# Editing a nanobody against a nematode CARD domain-containing protein

The surface this nanobody covers is mostly helical, mixing leucines and valines with acidic side chains, a lysine and a short stretch of loop. It belongs to a CARD domain-containing protein from Strongyloidea, and the sequence here may be just one domain of it.

Target: MMRLERRQLLDRNLIDLSREMDVDNVLLYLQSKGIFPDLVVDKVLVSEVKSSGSATAQRVAIVRAVKSRGDKAYDALFRALLYARQSHLAELLRPLLDESVLQTM

Starting nanobody: EVQLVESGGGLVQAGGSLRLFCAASGFTIRYSIMAWLRQAPGKRREWVALITMREYTEYAKSVKDRFTISRDNAKNTVSLQMNSLKPEDTAIYFCAKVYFGRGGSRRSWGQGTQVTVSS

Folding the sequences together gives this model.
Amino acid sequence: MMRLERRQLLDRNLIDLSREMDVDNVLLYLQSKGIFPDLVVDKVLVSEVKSSGSATAQRVAIVRAVKSRGDKAYDALFRALLYARQSHLAELLRPLLDESVLQTM
Amino acid sequence: EVQLVESGGGLVQAGGSLRLFCAASGFTIRYSIMAWLRQAPGKRREWVALITMREYTEYAKSVKDRFTISRDNAKNTVSLQMNSLKPEDTAIYFCAKVYFGRGGSRRSWGQGTQVTVSS
Repeated sequence: MMRLERRQLLDRNLIDLSREMDVDNVLLYLQSKGIFPDLVVDKVLVSEVKSSGSATAQRVAIVRAVKSRGDKAYDALFRALLYARQSHLAELLRPLLDESVLQTM
Repeated sequence: EVQLVESGGGLVQAGGSLRLFCAASGFTIRYSIMAWLRQAPGKRREWVALITMREYTEYAKSVKDRFTISRDNAKNTVSLQMNSLKPEDTAIYFCAKVYFGRGGSRRSWGQGTQVTVSS
């Protein structure tokens, strides 16, 4: 269960995250780190087919899934955005990162 | 070159059954999400069923529990079993490969196969 501050921050930034997040690289990272099991990855990928072919639906599905998978998923999303070379999106999450994440950077 | 050839359409009475097939060439379906879409006269093309490479499936509400999508990776085919057909299911049915990439997804599909359900 992700703490409220982090869920609210993700909600405030949903427009920016949904507009340009690199779905493929973020999903790959979150799956490789055990944050997203295979079923979650499949549900994200297919949301575009159900929603008339918009990548926005996949990005919203990623944020929604991250919010439901605890505080470790928050830090993992930050790192996934860096992996995807989208540091401008990762910076949106920086205010509420765990200090230990900042030390390993 | 990616090619998808749909077959198995035809005329059936309401309440009847039909099985559609999609033969893929130019790629292996093993690593792809495959879908069936349909387009009725004067309507937009709508998704009907999808199946992922891990065989997770989803269906449009209007066909759930009546239609079953399946894949045969060895034969490189996708099928759609359609039971309890209704006149509202009348449409051209398209098999689609769904790609994911920069800027969203794209799809390839064939010429389609006509399904006509008489009352």

Nothing here has been measured: every structure and outcome is a computational prediction. Residues are numbered sequentially along each chain, not by an antibody scheme. Each design is made from, and compared with, the best so far, called the working design.

Design 1. The edits are E58W in the binder's CDR2 loop and S105Q in CDR3. The starting nanobody has no reliable placement on the target, so neither original residue has assignable contacts. The result scores below the start. Its placement is also uncertain, leaving the drop unexplained.

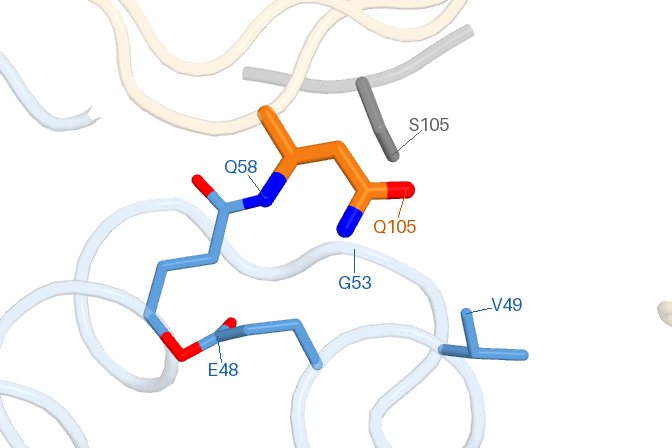
S105Q, with the old side chain in gray, the new one in orange, and target residues E48, V49, G53 and Q58 in blue. The close-ups each come from a single predicted structure, whose polar contacts are dashed; the text goes by what most predictions agree on, which may be fewer bonds.

Design 2. T52Q in CDR2 joins F100M and S105T in CDR3, again with no starting contacts to go on. The combination is predicted to be harmful. No dependable binding mode emerges to suggest why.

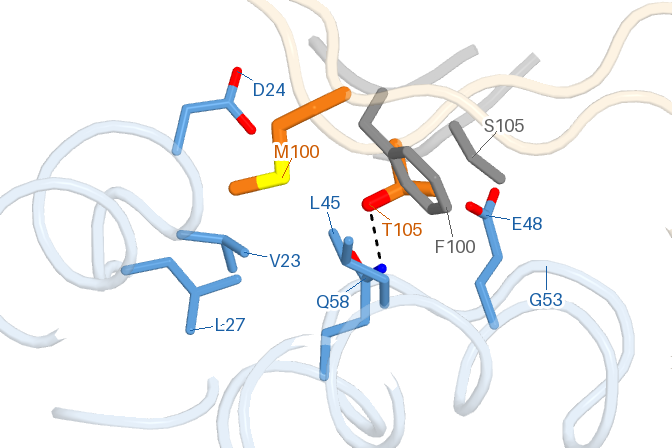
F100M and S105T, with target residues including D24, L27, L45 and E48.

Design 3. E58D shortens an acidic side chain of the starting nanobody, and F100L trades an aromatic ring for a branched aliphatic group. The pair scores about level with the start, which remains the working design. Where the binder sits is still unresolved.

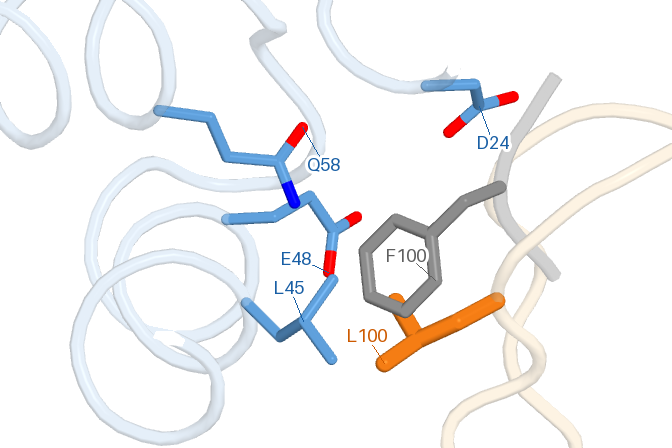
F100L with target residues D24, L45, E48 and Q58.

Design 4. E58D now comes with M53R, both at CDR2 positions whose partners are so far undefined. This scores above the start and becomes the working design. The binder settles into a defined position, where its R53 lies against target D38 and forms a salt bridge with D42, while its D58 pairs with target K50. Complementary charges plausibly anchor the loop, though neither edit is tested alone.

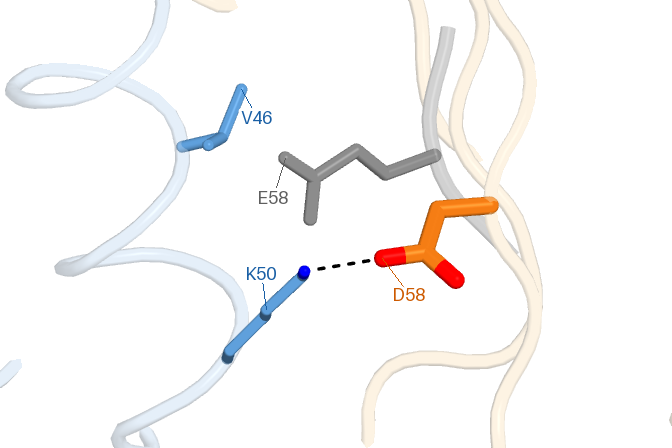
E58D with target residues V46 and K50.

Design 5. I33Y changes a CDR1 residue resting on target D42, L45 and V46, and F100R replaces a ring lying against target L27, V41 and L45. Together they are predicted to be harmful. The binder's placement becomes uncertain again, perhaps because this largely nonpolar surface accommodates the added bulk or charge poorly.

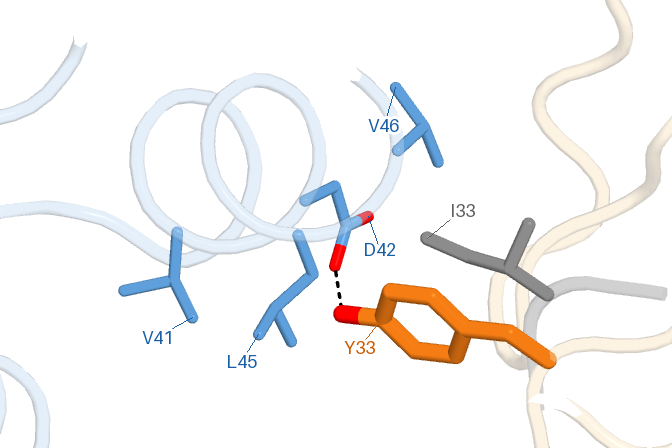
I33Y with target residues V41, D42, L45 and V46.

Design 6. S105I replaces a CDR3 serine that hydrogen-bonds to target E48 through both side chain and backbone. The edit is predicted to be helpful and is carried forward. The isoleucine nestles against target L45, E48 and Q58, suggesting that burying surface is worth more here than the serine's hydrogen bonds. Elsewhere, binder L50 reaches target V49, binder R53 gains a salt bridge to target D38, and binder R107 hydrogen-bonds to the target backbone at E48.

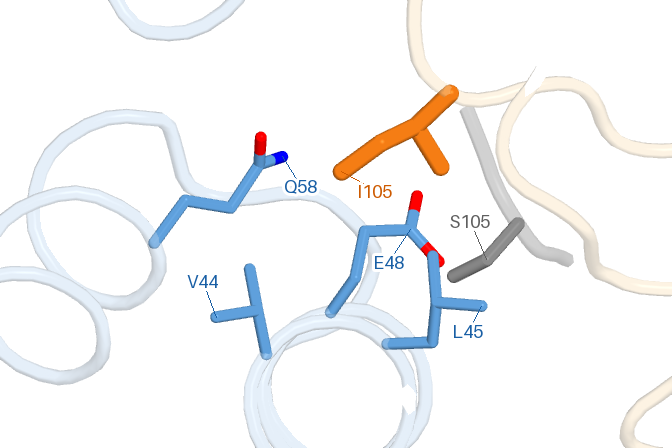
S105I, with the old binder laid onto the new pose, beside target V44, L45, E48 and Q58.

Design 7. L50T puts a smaller, polar residue in place of a CDR2 leucine spanning target V46, V49 and K50. It scores below the working design. Threonine reaches only V46, and the bonds just gained by binder R53 and R107 disappear. The leucine's nonpolar bulk probably helps seat the wider interface.

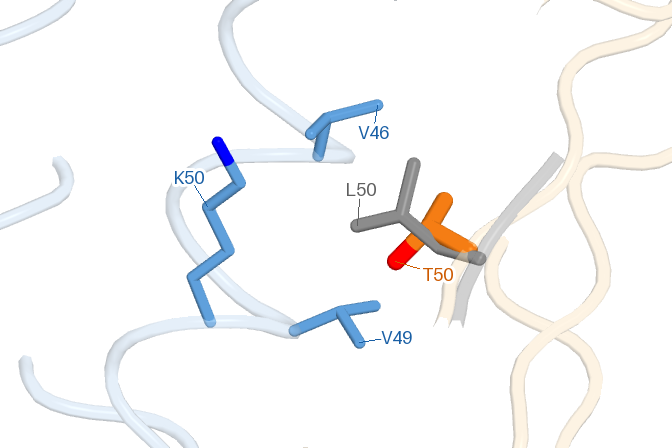
L50T with target residues V46, V49 and K50.

Design 8. T52A trims a CDR2 residue that grazes target V46, while R107L replaces the CDR3 arginine that engages both the charge and the backbone of target E48. This design scores far below the working design. It has no trustworthy placement. Leucine cannot form a salt bridge, which is a likely cause, but T52A may contribute.

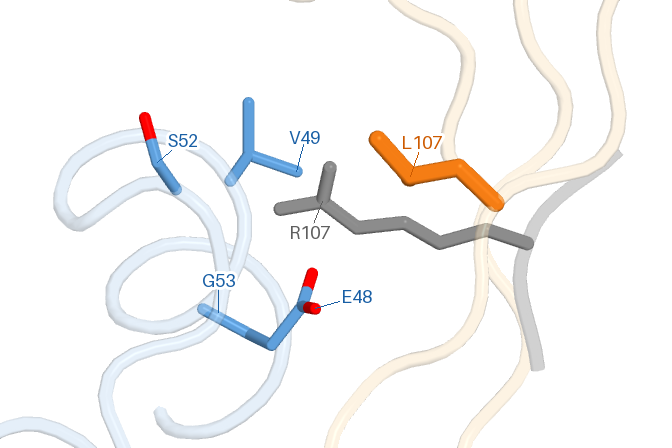
R107L, laid onto the earlier design's pose, with target E48, V49, S52 and G53.

Design 9. The edits are I33A, at a residue touching target D42 and L45, and Y99I, at a CDR3 tyrosine that only brushes L45. They are predicted to be very harmful. The binder no longer holds a clear position. Alanine may leave a gap over L45, or the tyrosine may have supported the shape of CDR3.

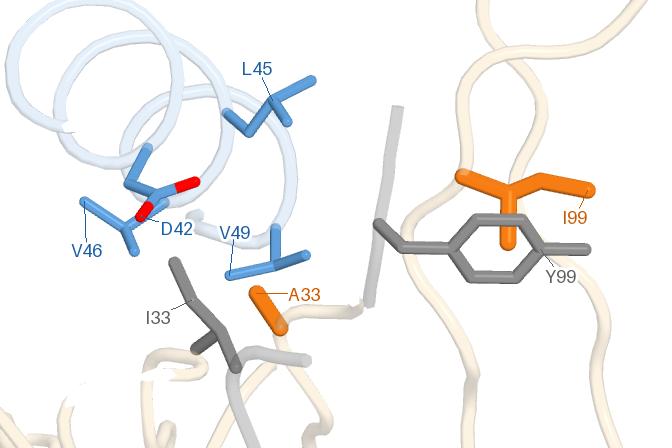
I33A and Y99I with target residues D42, L45, V46 and V49.

Design 10. A35Y, R53T and V98Y alter one residue in each CDR. The alanine skims target V49, the arginine pairs with target D38 and D42, and the valine covers target L45 and V49. The set scores below the working design. Binder Y35 meets target V49 and binder Y98 meets target L45 and E48, but T53 finds no lasting partner, and binder I33 and I105 lose some packing. Lost charge pairing and crowding by the rings are both plausible causes.

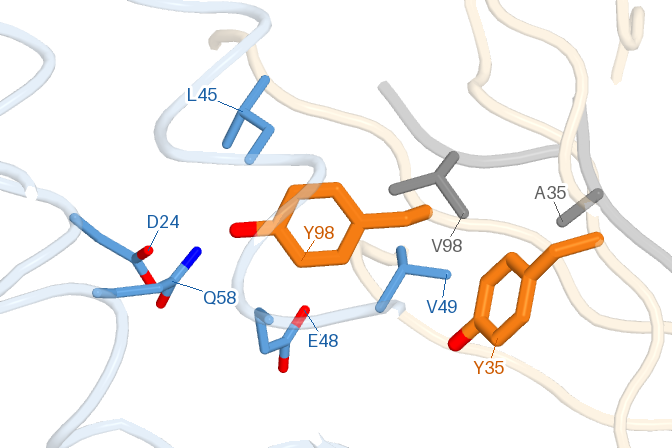
V98Y and A35Y with target residues including L45, E48 and V49.

Design 11. R53Q and R107S neutralize the binder arginines that pair with target D38 and D42 and with target E48, respectively. The predicted effect is strongly harmful. Glutamine manages a hydrogen bond to D42, and serine makes no steady contact. These acids seem to want positive partners, although the loss cannot be divided between the edits.

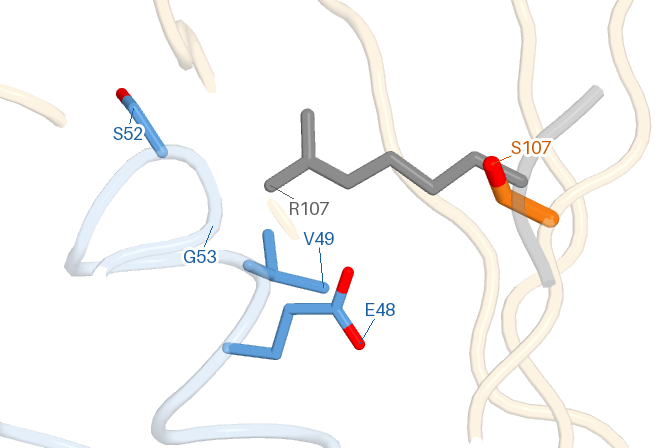
R107S with target residues E48, V49, S52 and G53.

Design 12. V98T, F100L and R107K all fall in CDR3. The valine sits on target L45 and V49, the phenylalanine on target L27, L28 and Q31, and the arginine pairs with target E48. The trio scores far above the working design and replaces it. Threonine keeps the valine's partners, leucine adds target V41, and lysine lies along E48 while preserving the salt bridge. Binder I105 gives up target Q58 but gains a backbone hydrogen bond to target D24. Slimmer side chains may let the loop settle more snugly, though the credit belongs to the set.

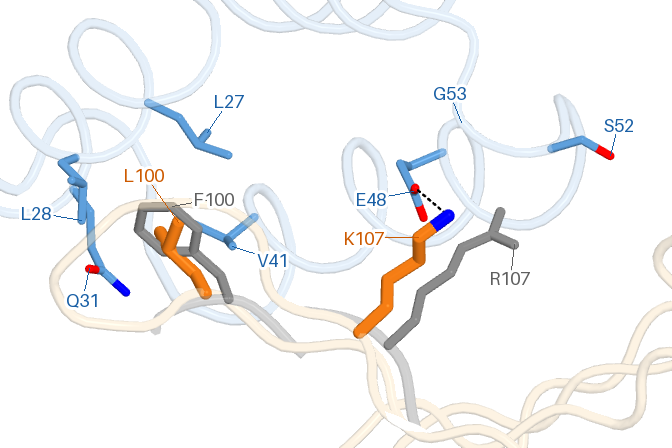
F100L and R107K with target residues including L27, L28, Q31, V41 and E48.

Design 13. I29V shortens a CDR1 residue that has no persistent contact with the target. The edit is predicted to be harmful. Valine has no such contact either, so the interface does not explain the result.

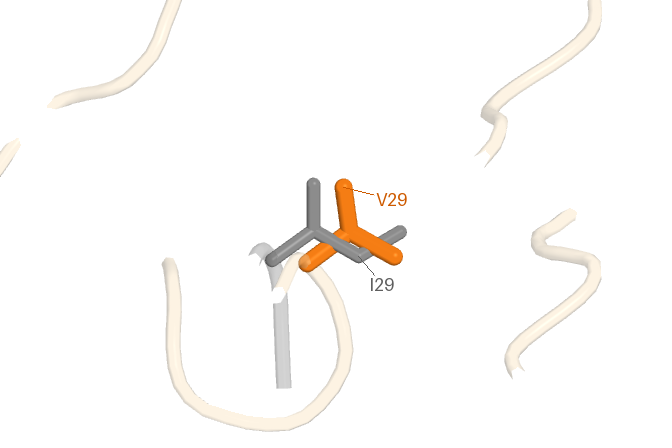
I29V, with no target residue close enough to be drawn.

Design 14. R54G removes a CDR2 side chain lying on target L39. In CDR3, L100Q changes the leucine set against target L27, L28, Q31 and V41, and G104Y enlarges a glycine that skims target D24 and L28. The result scores far below the working design. Its placement is unreliable, possibly because glutamine suits the nonpolar patch poorly or because tyrosine distorts the loop.

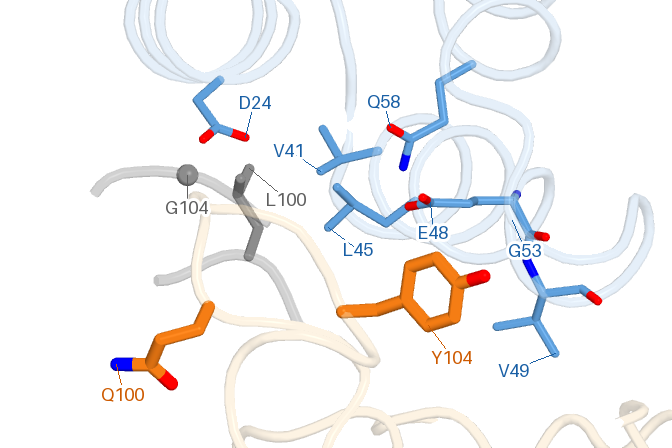
L100Q and G104Y with target residues including D24, V41, L45 and E48.

Design 15. R54G, at the arginine touching target L39, is paired with T98I, at the threonine over target L45 and V49. The pair scores below the working design. Glycine loses L39, while isoleucine keeps the threonine's partners. Position 98 of the binder may have little spare room, as design 10 also hints, but neither design isolates it.

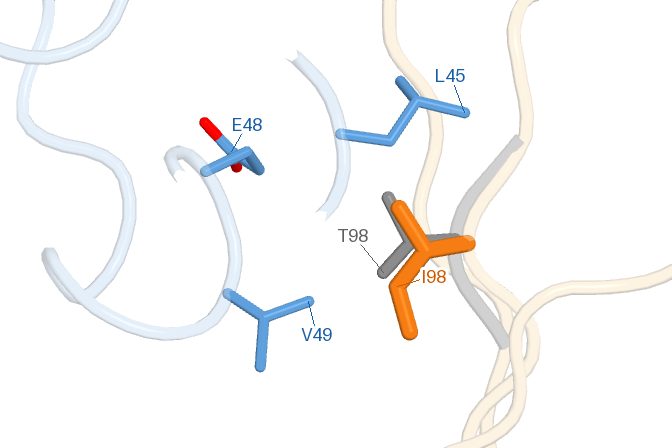
T98I with target residues L45, E48 and V49.

Design 16. R54G, again at the arginine on target L39, is paired with G103R, at a CDR3 glycine that lightly touches target D24 and L28. The combination is predicted to be helpful, and both edits are kept. Binder G54 has no steady contact and R103 still only grazes the target, but binder R53 now presses against target D42. A flexible glycine next door might help R53 settle. However, R54G also appears in designs 14 and 15, so the contacts leave the cause open.

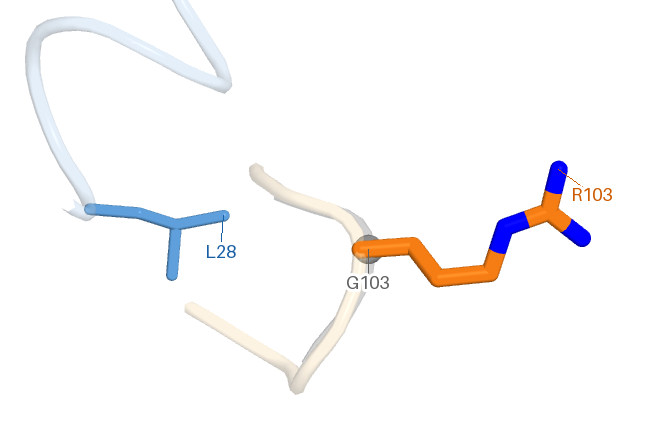
G103R with target residue L28.

Design 17. I33V takes a methyl group from the CDR1 residue on target D42 and L45. It is predicted to be harmless, with no clear gain, so the working design keeps isoleucine. Valine touches the same residues, which suggests that either branched side chain fills the space adequately.

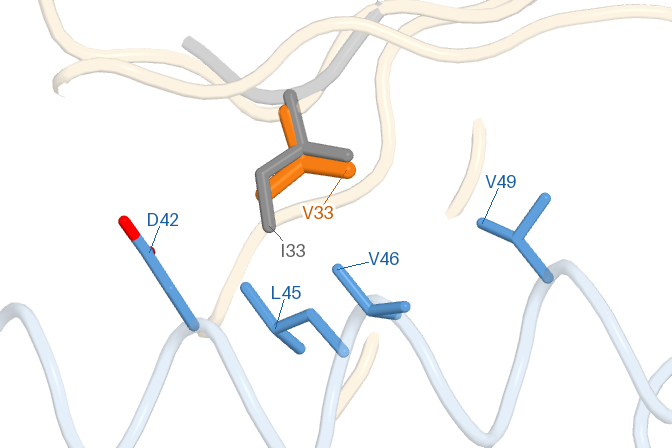
I33V with target residues D42, L45, V46 and V49.

Design 18. R103W replaces the arginine grazing target D24 and L28. I105M replaces the isoleucine that rests on target L27, L45 and E48 and bonds to D24 through its backbone. This design scores far below the working design. No dependable placement remains. Tryptophan may be too bulky, or flexible methionine may brace the loop less well than isoleucine.

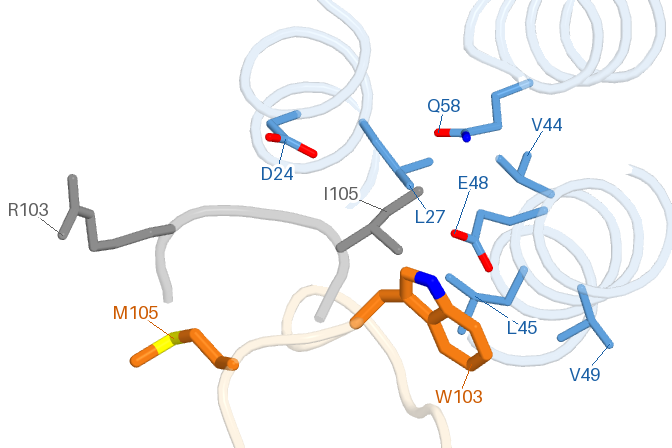
I105M and R103W, laid onto the earlier design's pose, with target residues including D24, L27, L45 and E48.

Design 19. Y99E puts an acid where tyrosine brushes target L45, and L100Y puts a ring where leucine meets target L27, L28, Q31 and V41. Together they are predicted to be very harmful. Binder E99 still skims L45, and Y100 contacts target L27, L28, V41 and L45, with a hydrogen bond to the L28 backbone. Binder R53 loses its packing on target D42. These changes hardly explain so large a drop, though added negative charge near an acidic surface may play a part.

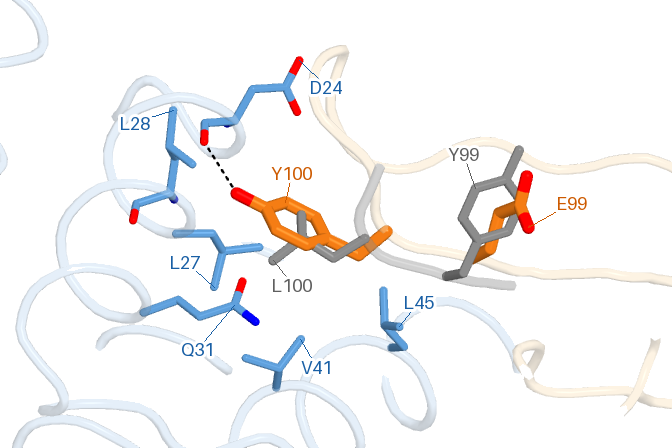
L100Y and Y99E with target residues including L27, L28, Q31, V41 and L45.

The best overall is design 16, which carries M53R, R54G, E58D, V98T, F100L, G103R, S105I and R107K. It scores far above the start, and its interface is predicted with confidence.

Final nanobody: EVQLVESGGGLVQAGGSLRLFCAASGFTIRYSIMAWLRQAPGKRREWVALITRGEYTDYAKSVKDRFTISRDNAKNTVSLQMNSLKPEDTAIYFCAKTYLGRRGIRKSWGQGTQVTVSS

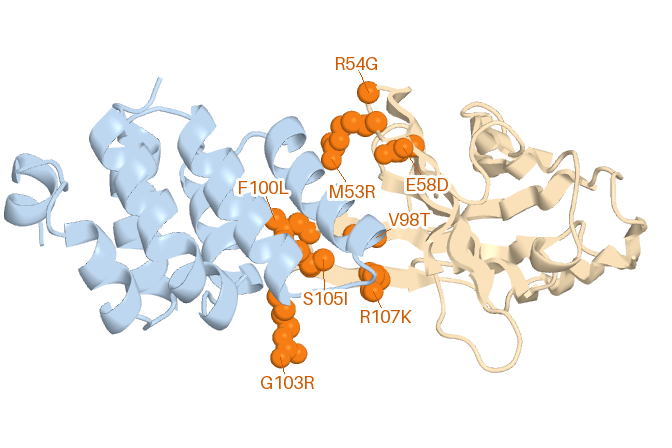
The whole final complex, with the target in pale blue, the binder in pale orange, and side chains that differ from the start as orange spheres.

For this target, the predictions favor a compact nonpolar core flanked by matched charges. Binder I33, T98 and I105 gather around target L45, while binder L100 covers target L27, L28, Q31 and V41. Binder L50 and the unedited framework residue W47 lie over target V49 and K50. Modest, branched side chains suit the CDR positions: isoleucine or valine at 33, leucine over threonine at 50, isoleucine over serine at 105, and, as part of a combined change, threonine at 98 and leucine at 100.

Around that core, the favored binder offers arginine at 53 to target D38 and D42, aspartate at 58 to target K50, and a positive residue at 107, lysine in the best design, to target E48.

The predictions discourage neutralizing binder positions 53 and 107, putting glutamine, arginine or tyrosine at 100, enlarging 98, replacing Y99, or changing the size of 33 sharply, although all these warnings come from combined edits. They also favor keeping binder I29, even though it makes no steady contact with the target.